The target is 2-phospho-L-lactate guanylyltransferase from Alphaproteobacteria.

Target sequence: MVPVTGRPHVLIFAKAPRLGQAKTRLARGVGAVAAWRTKRRLDALTCRIARSPAWDSVLAVAPDRAIHATFPGAWPADLARIGQGKGDLGHRMARALRRFGRGPVCIIGSDLPDLKTADLTAAFGRLKRHDVVLGPATDGGYWLIGMTPRAARRAHLAPVRWSSPHTLADTLAVLPRGWRVGYLRELEDVDDAASLKRSSQRRLARV

Starting minibinder sequence: MKMTKEEAEDYKELKKEVYEEAENPGKDSGYLTKKHIKSILKEIKEVDYDSVPSMDEFEEFLKERLKKLK

A model of the two together, with the target as the first chain:
Amino acid sequence: MVPVTGRPHVLIFAKAPRLGQAKTRLARGVGAVAAWRTKRRLDALTCRIARSPAWDSVLAVAPDRAIHATFPGAWPADLARIGQGKGDLGHRMARALRRFGRGPVCIIGSDLPDLKTADLTAAFGRLKRHDVVLGPATDGGYWLIGMTPRAARRAHLAPVRWSSPHTLADTLAVLPRGWRVGYLRELEDVDDAASLKRSSQRRLARV
Amino acid sequence: MKMTKEEAEDYKELKKEVYEEAENPGKDSGYLTKKHIKSILKEIKEVDYDSVPSMDEFEEFLKERLKKLK
């Protein structure tokens, strides 16, 4: 008998959108309030894009005390939350993947103005033929990592040089040999004034 | 200048966060510095005060706090 696979999950990794605590590089370029507003808007957008009848969405928050905080206009009150817990990003992501590994699971960041719900649909589509799916980011990291239930229950993402141009390559290097990796389209995170400007220009270039 | 409902909600939340930080400063937060208060004061000068309750009081609070930081 084939085990019943649980519903797919999308886990949105987000730091609490507090003034002065997120988007500090952006703040140097545009000011603290504008950076904070941008962070709030990106979180709200990501939470909206991640909603679908095809999967359940969960906000994975840092710090853990943000589970109980309210951020009207940024984080929906009706979206379930979990704490990311302690450790570096790899430990936090692996723990979340294992926790939700009864079904396929994708982790996304919250800094992606170009993200579409169809990108998440494509991620779960890739997981029908791959053990892991990755959405590459322009900075050498990734905006999505997704895993099948079997891969998620075995998730281990160390050692990886986080916040570096080597992040994607290091992640690939720690995956078990023989795992099939699928790829999604490349996206750019908003992290500074230049990336924010490029994001706005892409929106204006649409017809 | 008119602002959206979303922008008005942002300023309501900004006030809440500033008042909370002023009352109970975070141990690892430096965010109510002179530099940040000046940045907030510059930003809110462009706000439609009719769209957000008590913005005059908030502005005065920030100005008084700025005088005391020295």

Every structure and outcome here is a computed prediction, not a laboratory measurement.

## Variant 1: Glu7Trp

Problem: Glu7 sits in the binder's first helix, with unknown partners because the starting design cannot be placed reliably on the target. Is the Glu7Trp variant predicted to bind less well than the start?

Solution: No, about as well. Trp7 rests against the target's Arg37 without evident benefit, so the starting sequence remains the working design.

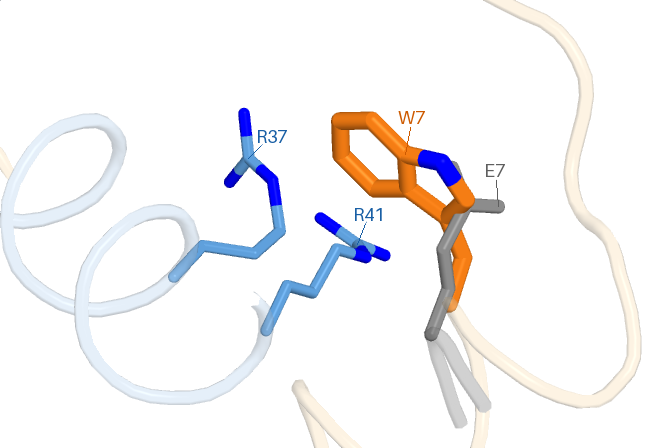
Glu7Trp near target Arg37 and Arg41, with the old side chain gray, the new one orange and target residues blue. Only one of the repeated predictions is pictured each time, with dashes for its possible hydrogen bonds; only those that persist from model to model count as bonds in the text.

## Variant 2: Glu23Lys

Problem: Glu23, further along the same binder helix, also has no assignable contacts. Can the charge reversal Glu23Lys be regarded as beneficial for predicted binding?

Solution: No, it is inconsequential. The binder's placement stays uncertain, and the substitution is dropped.

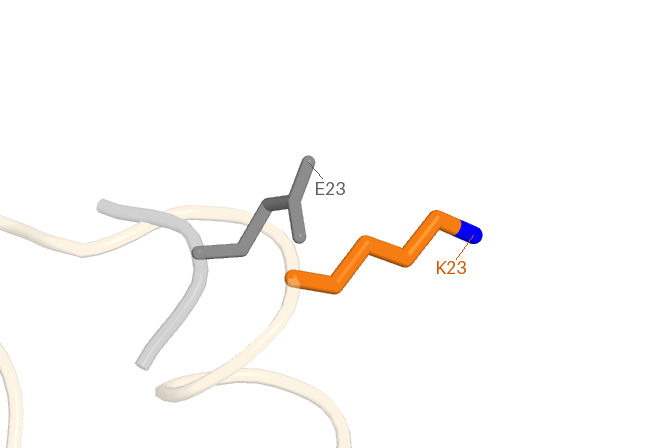
Glu23Lys, with no target residue close enough to draw.

## Variant 3: Leu14Tyr

Problem: The binder's Leu14 lies midway along the first helix, its partners unresolved. Tell me whether the Leu14Tyr variant gains or loses predicted affinity.

Solution: It loses predicted affinity, so leucine stays. An aromatic ring may be too bulky here, though neither design offers reliable contacts to check.

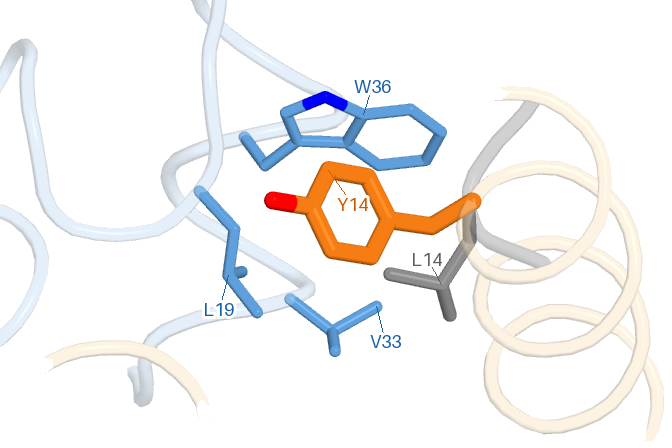
Leu14Tyr with target Leu19, Val33 and Trp36.

## Variant 4: Asp10Tyr

Problem: Asp10, a turn earlier in the binder, likewise has no established partners. Is the Asp10Tyr variant expected to bind less well than the working design?

Solution: Yes, less well, and it is set aside. Losing the negative charge may matter, but the binding geometry is too uncertain to say.

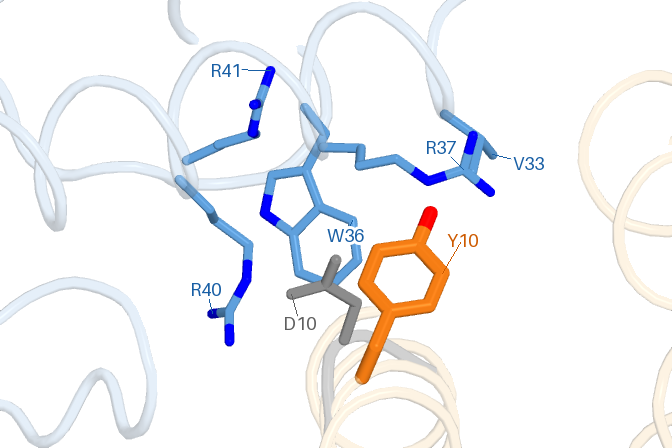
Asp10Tyr with target Val33, Trp36, Arg37, Arg40 and Arg41.

## Variant 5: Glu21Tyr

Problem: Glu21 sits late in the binder's first helix, without defined contacts. Can Glu21Tyr be regarded as beneficial for modelled engagement of the target?

Solution: Yes, it is beneficial and enters the working design. Tyr21 lies against the target's Leu19 and hydrogen bonds to that residue's backbone and to target Gln21. Tyrosine probably suits this loop because it combines a ring for covering leucine with a hydroxyl for polar partners.

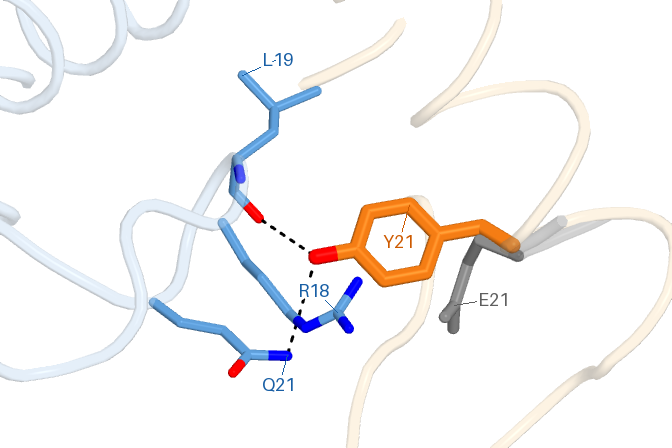
Glu21Tyr with target Arg18, Leu19 and Gln21.

## Variant 6: Glu17Tyr

Problem: In the binder's first helix, Glu17 touches target Arg18 and Trp36, forming a salt bridge to the arginine and a hydrogen bond to the target's Leu19 backbone. Does Glu17Tyr gain or lose predicted affinity?

Solution: It loses predicted affinity and is discarded. Tyr17 contacts Arg18 and Leu19 but makes neither polar bond. Elsewhere, binder Asp10 gains contact with Trp36, but binder Leu14 leaves Leu19, Glu20 loses its salt bridge to Arg18, and Tyr21 loses its bond to the Leu19 backbone. Ring packing apparently cannot replace this network.

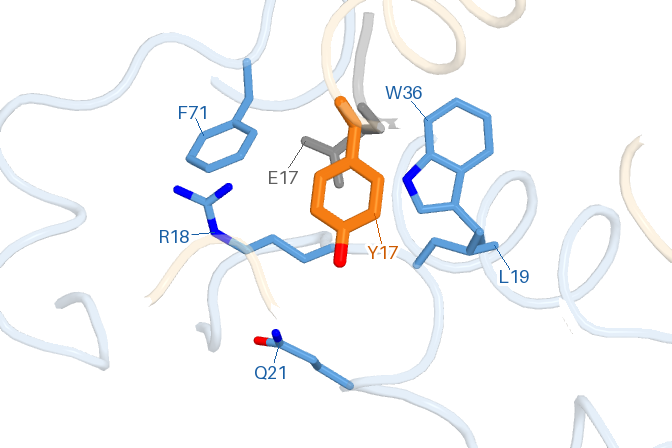
Glu17Tyr with target Arg18, Leu19, Gln21, Trp36 and Phe71.

## Variant 7: Glu43Met

Problem: Glu43, in the binder's second helix, leans on target Val33 and pairs with the charge of Arg37. Is the Glu43Met variant predicted to bind less well?

Solution: No, about as well, and it is not kept. Met43 retains the Val33 contact without the salt bridge, suggesting that this charge pair is dispensable. Binder Glu17 also stops packing against target Arg18, and binder Ser39 loses its hydrogen bond to the target's Ala32 backbone.

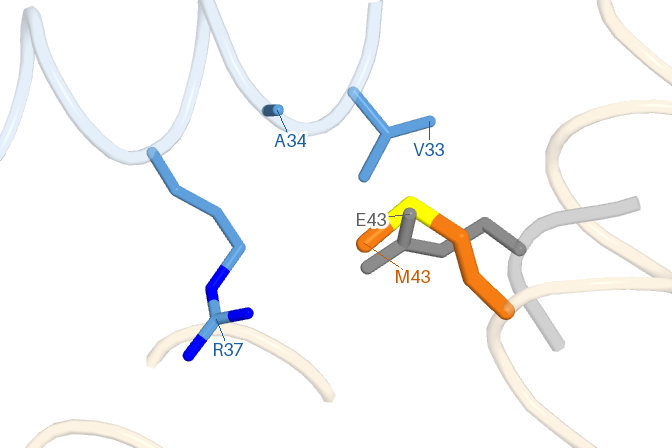
Glu43Met with target Val33, Ala34 and Arg37.

## Variant 8: Ser29Gly and Glu43Asp

Problem: Ser29, in a binder loop, grazes target Gln21, while Glu43 still meets target Val33 and Arg37. Can Ser29Gly with Glu43Asp be regarded as beneficial for predicted binding?

Solution: Yes, and both are carried forward. Gly29 still only grazes Gln21, and Asp43 keeps Val33 but lacks the salt bridge. Target Arg18 gains contact with binder Asp28 and loses its salt bridge to binder Glu20. Glycine may let the loop settle differently, but neither substitution can be credited alone.

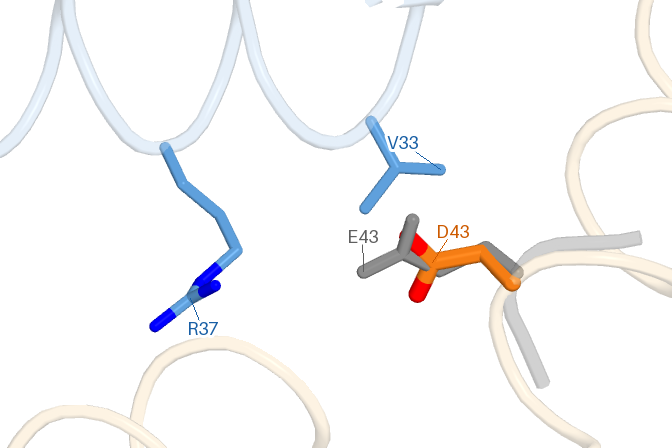
Glu43Asp with target Val33 and Arg37.

## Variant 9: Glu7Tyr

Problem: Back in the binder's first helix, Glu7 now just brushes target Arg41. Tell me whether Glu7Tyr gains or loses computed affinity.

Solution: Neither; computed affinity is essentially unchanged, and glutamate stays. Tyr7 lies against target Arg37, as tryptophan did, so a ring here seems to add little.

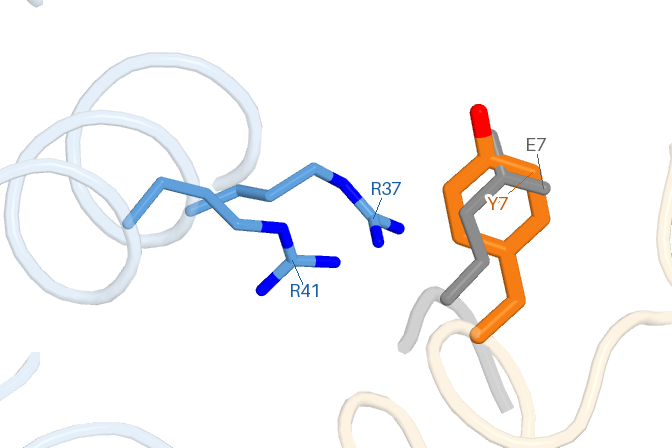
Glu7Tyr with target Arg37 and Arg41.

## Variant 10: Tyr11Gln and Leu14Phe

Problem: On the binder's first helix, Tyr11 contacts target Arg37, and Leu14 nestles among target Leu19, Val33 and Trp36. Is the variant with Tyr11Gln and Leu14Phe expected to bind less well?

Solution: Yes, far less well, and both are rejected. The binder no longer has a dependable placement. Removing one ring or crowding in another could be responsible; this pair cannot distinguish the two.

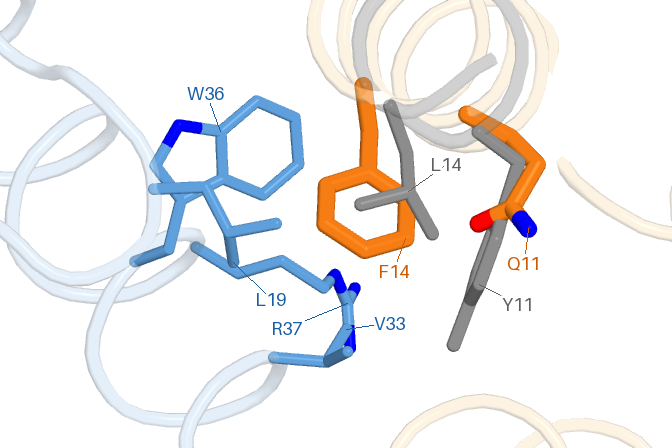
Tyr11Gln and Leu14Phe laid onto the earlier design's pose, with target Leu19, Val33, Trp36 and Arg37.

## Variant 11: Asp10Tyr and Glu17Tyr

Problem: On that same helix, Asp10 forms salt bridges with target Arg37, Arg40 and Arg41, while Glu17 bonds to target Arg18 and the Leu19 backbone. Can Asp10Tyr with Glu17Tyr be regarded as beneficial for modelled engagement?

Solution: No, the pair is strongly detrimental, and both acids stay. No reliable interface remains. Each substitution was unfavorable alone in an earlier design, consistent with this arginine-rich surface needing negative partners.

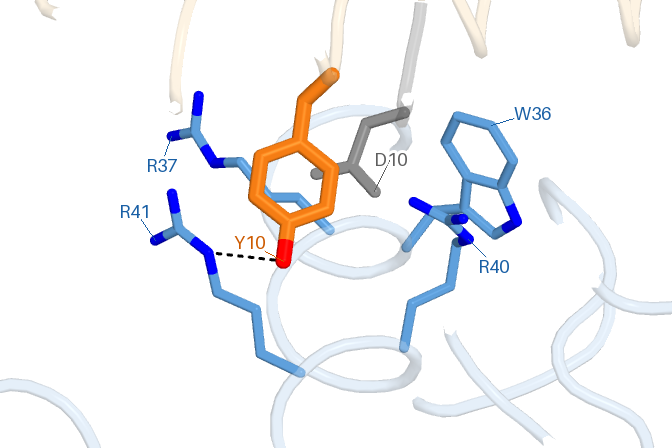
Asp10Tyr with target Trp36, Arg37, Arg40 and Arg41.

## Variant 12: Asp43Leu

Problem: Asp43, in the binder's second helix, rests on target Val33. Does Asp43Leu gain or lose predicted affinity?

Solution: Neither, so aspartate remains. Leu43 also rests on Val33, and binder Glu17 picks up contact with target Trp36. As with methionine, a more hydrophobic side chain seems to offer no advantage here.

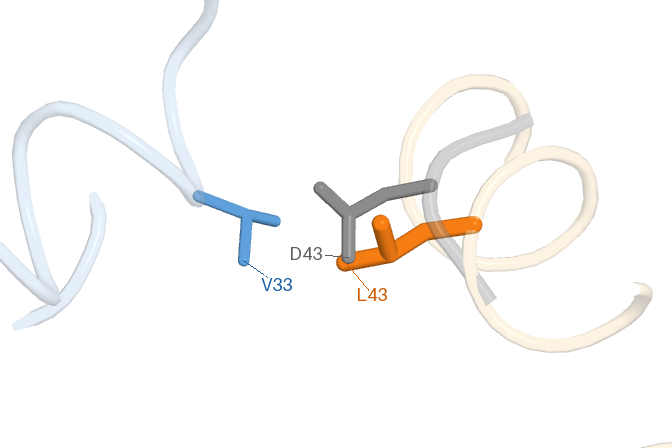
Asp43Leu with target Val33.

## Variant 13: Leu14Phe

Problem: Leu14 reaches from the binder's first helix to target Leu19, Val33 and Trp36. With Leu14Phe alone, is the variant predicted to bind less well?

Solution: Yes, far less well, and leucine is retained. The binder's placement becomes uncertain, so this substitution could by itself account for the loss seen alongside Tyr11Gln. Together with Leu14Tyr, it suggests a hydrophobic site too snug for an aromatic ring.

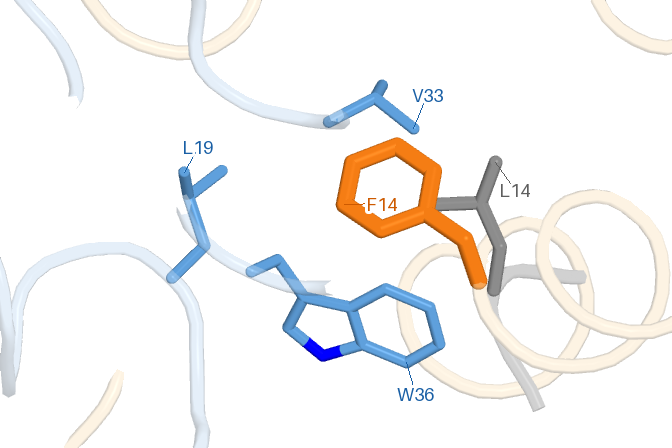
Leu14Phe with target Leu19, Val33 and Trp36.

## Variant 14: His36Leu

Problem: His36, in the binder's second helix, makes only glancing contact with target Gly20. Can His36Leu be regarded as beneficial for predicted binding?

Solution: Yes, it is highly beneficial and joins the working design. Leu36 packs against target Leu19, probably extending the hydrophobic cover from binder Leu14 and Tyr21 better than polar histidine can. Binder Glu17 trades its hydrogen bond to Leu19 for packing, and the binder's Gly29 backbone gains a hydrogen bond to target Gln21.

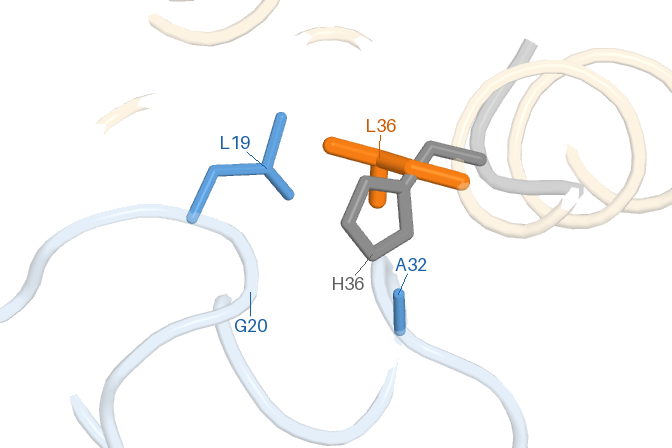
His36Leu with target Leu19, Gly20 and Ala32.

## Variant 15: Glu17Phe and Tyr21Phe

Problem: Glu17 and Tyr21, on the binder's first helix, both touch target Leu19. Glu17 also pairs with target Arg18, and Tyr21 hydrogen bonds to target Gln21 and the Leu19 backbone. Tell me whether Glu17Phe with Tyr21Phe gains or loses predicted affinity.

Solution: It loses predicted affinity, and neither is kept. Phe17 contacts target Arg18, Leu19, Trp36 and Phe71, and Phe21 stays on Leu19, but the salt bridge and hydrogen bonds disappear. Broader packing apparently fails to compensate, though each substitution's share is unknown.

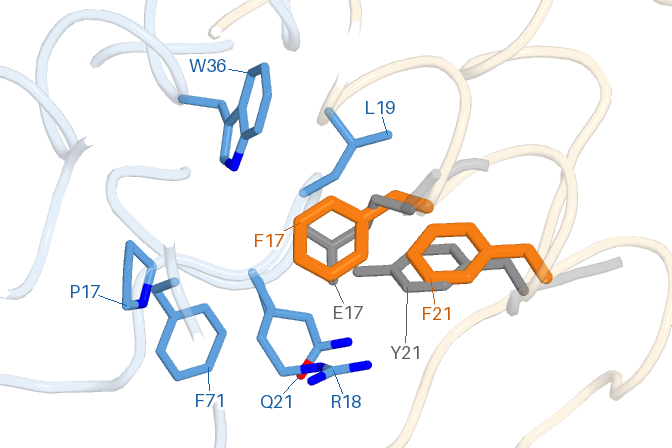
Glu17Phe and Tyr21Phe with target Pro17, Arg18, Leu19, Gln21, Trp36 and Phe71.

## Variant 16: Val18Phe

Problem: Val18, in the binder's first helix, scarcely reaches target Leu19. Is the Val18Phe variant expected to bind less well?

Solution: Yes, far less well, so valine stays. Phe18 still only skims Leu19, while binder Glu6 loses its salt bridge to target Arg41, and the binder's Asp28 and Gly29 backbones lose hydrogen bonds to target Gln21. These scattered losses suggest that the larger ring disturbs the binder's own packing.

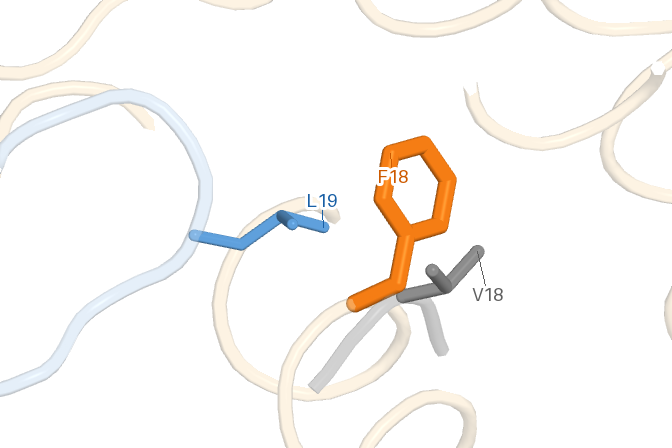
Val18Phe with target Leu19.

## What this target wants

The best design carries Glu21Tyr, Ser29Gly, His36Leu and Glu43Asp. It is predicted to bind far better than the start, with a confidently modelled interface.

Final sequence: MKMTKEEAEDYKELKKEVYEYAENPGKDGGYLTKKLIKSILKDIKEVDYDSVPSMDEFEEFLKERLKKLK

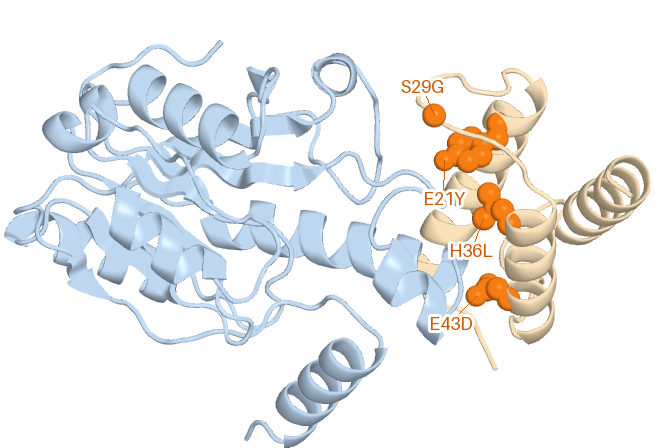
The final complex, with the target pale blue, the binder pale orange and side chains that differ from the start as orange spheres.

The predictions favor a binder that surrounds the target's Leu19, using leucines at binder positions 14 and 36 and a tyrosine at 21 that also supplies hydrogen bonds. Around this center, they favor acids facing the target's arginines: binder Asp10 toward Arg37, Arg40 and Arg41, and binder Glu17 toward Arg18. The binder's Glu6 and Asp28 add salt bridges, though neither was varied, and its loop backbone at Asp28 and Gly29 bonds to target Gln21.

Binder positions 7 and 43 appear tolerant, gaining little from aromatic and hydrophobic replacements, respectively. The predictions argue against aromatic bulk at binder positions 14 and 18, and against exchanging the acids at 10 and 17 for rings, even when a ring touches more of the target.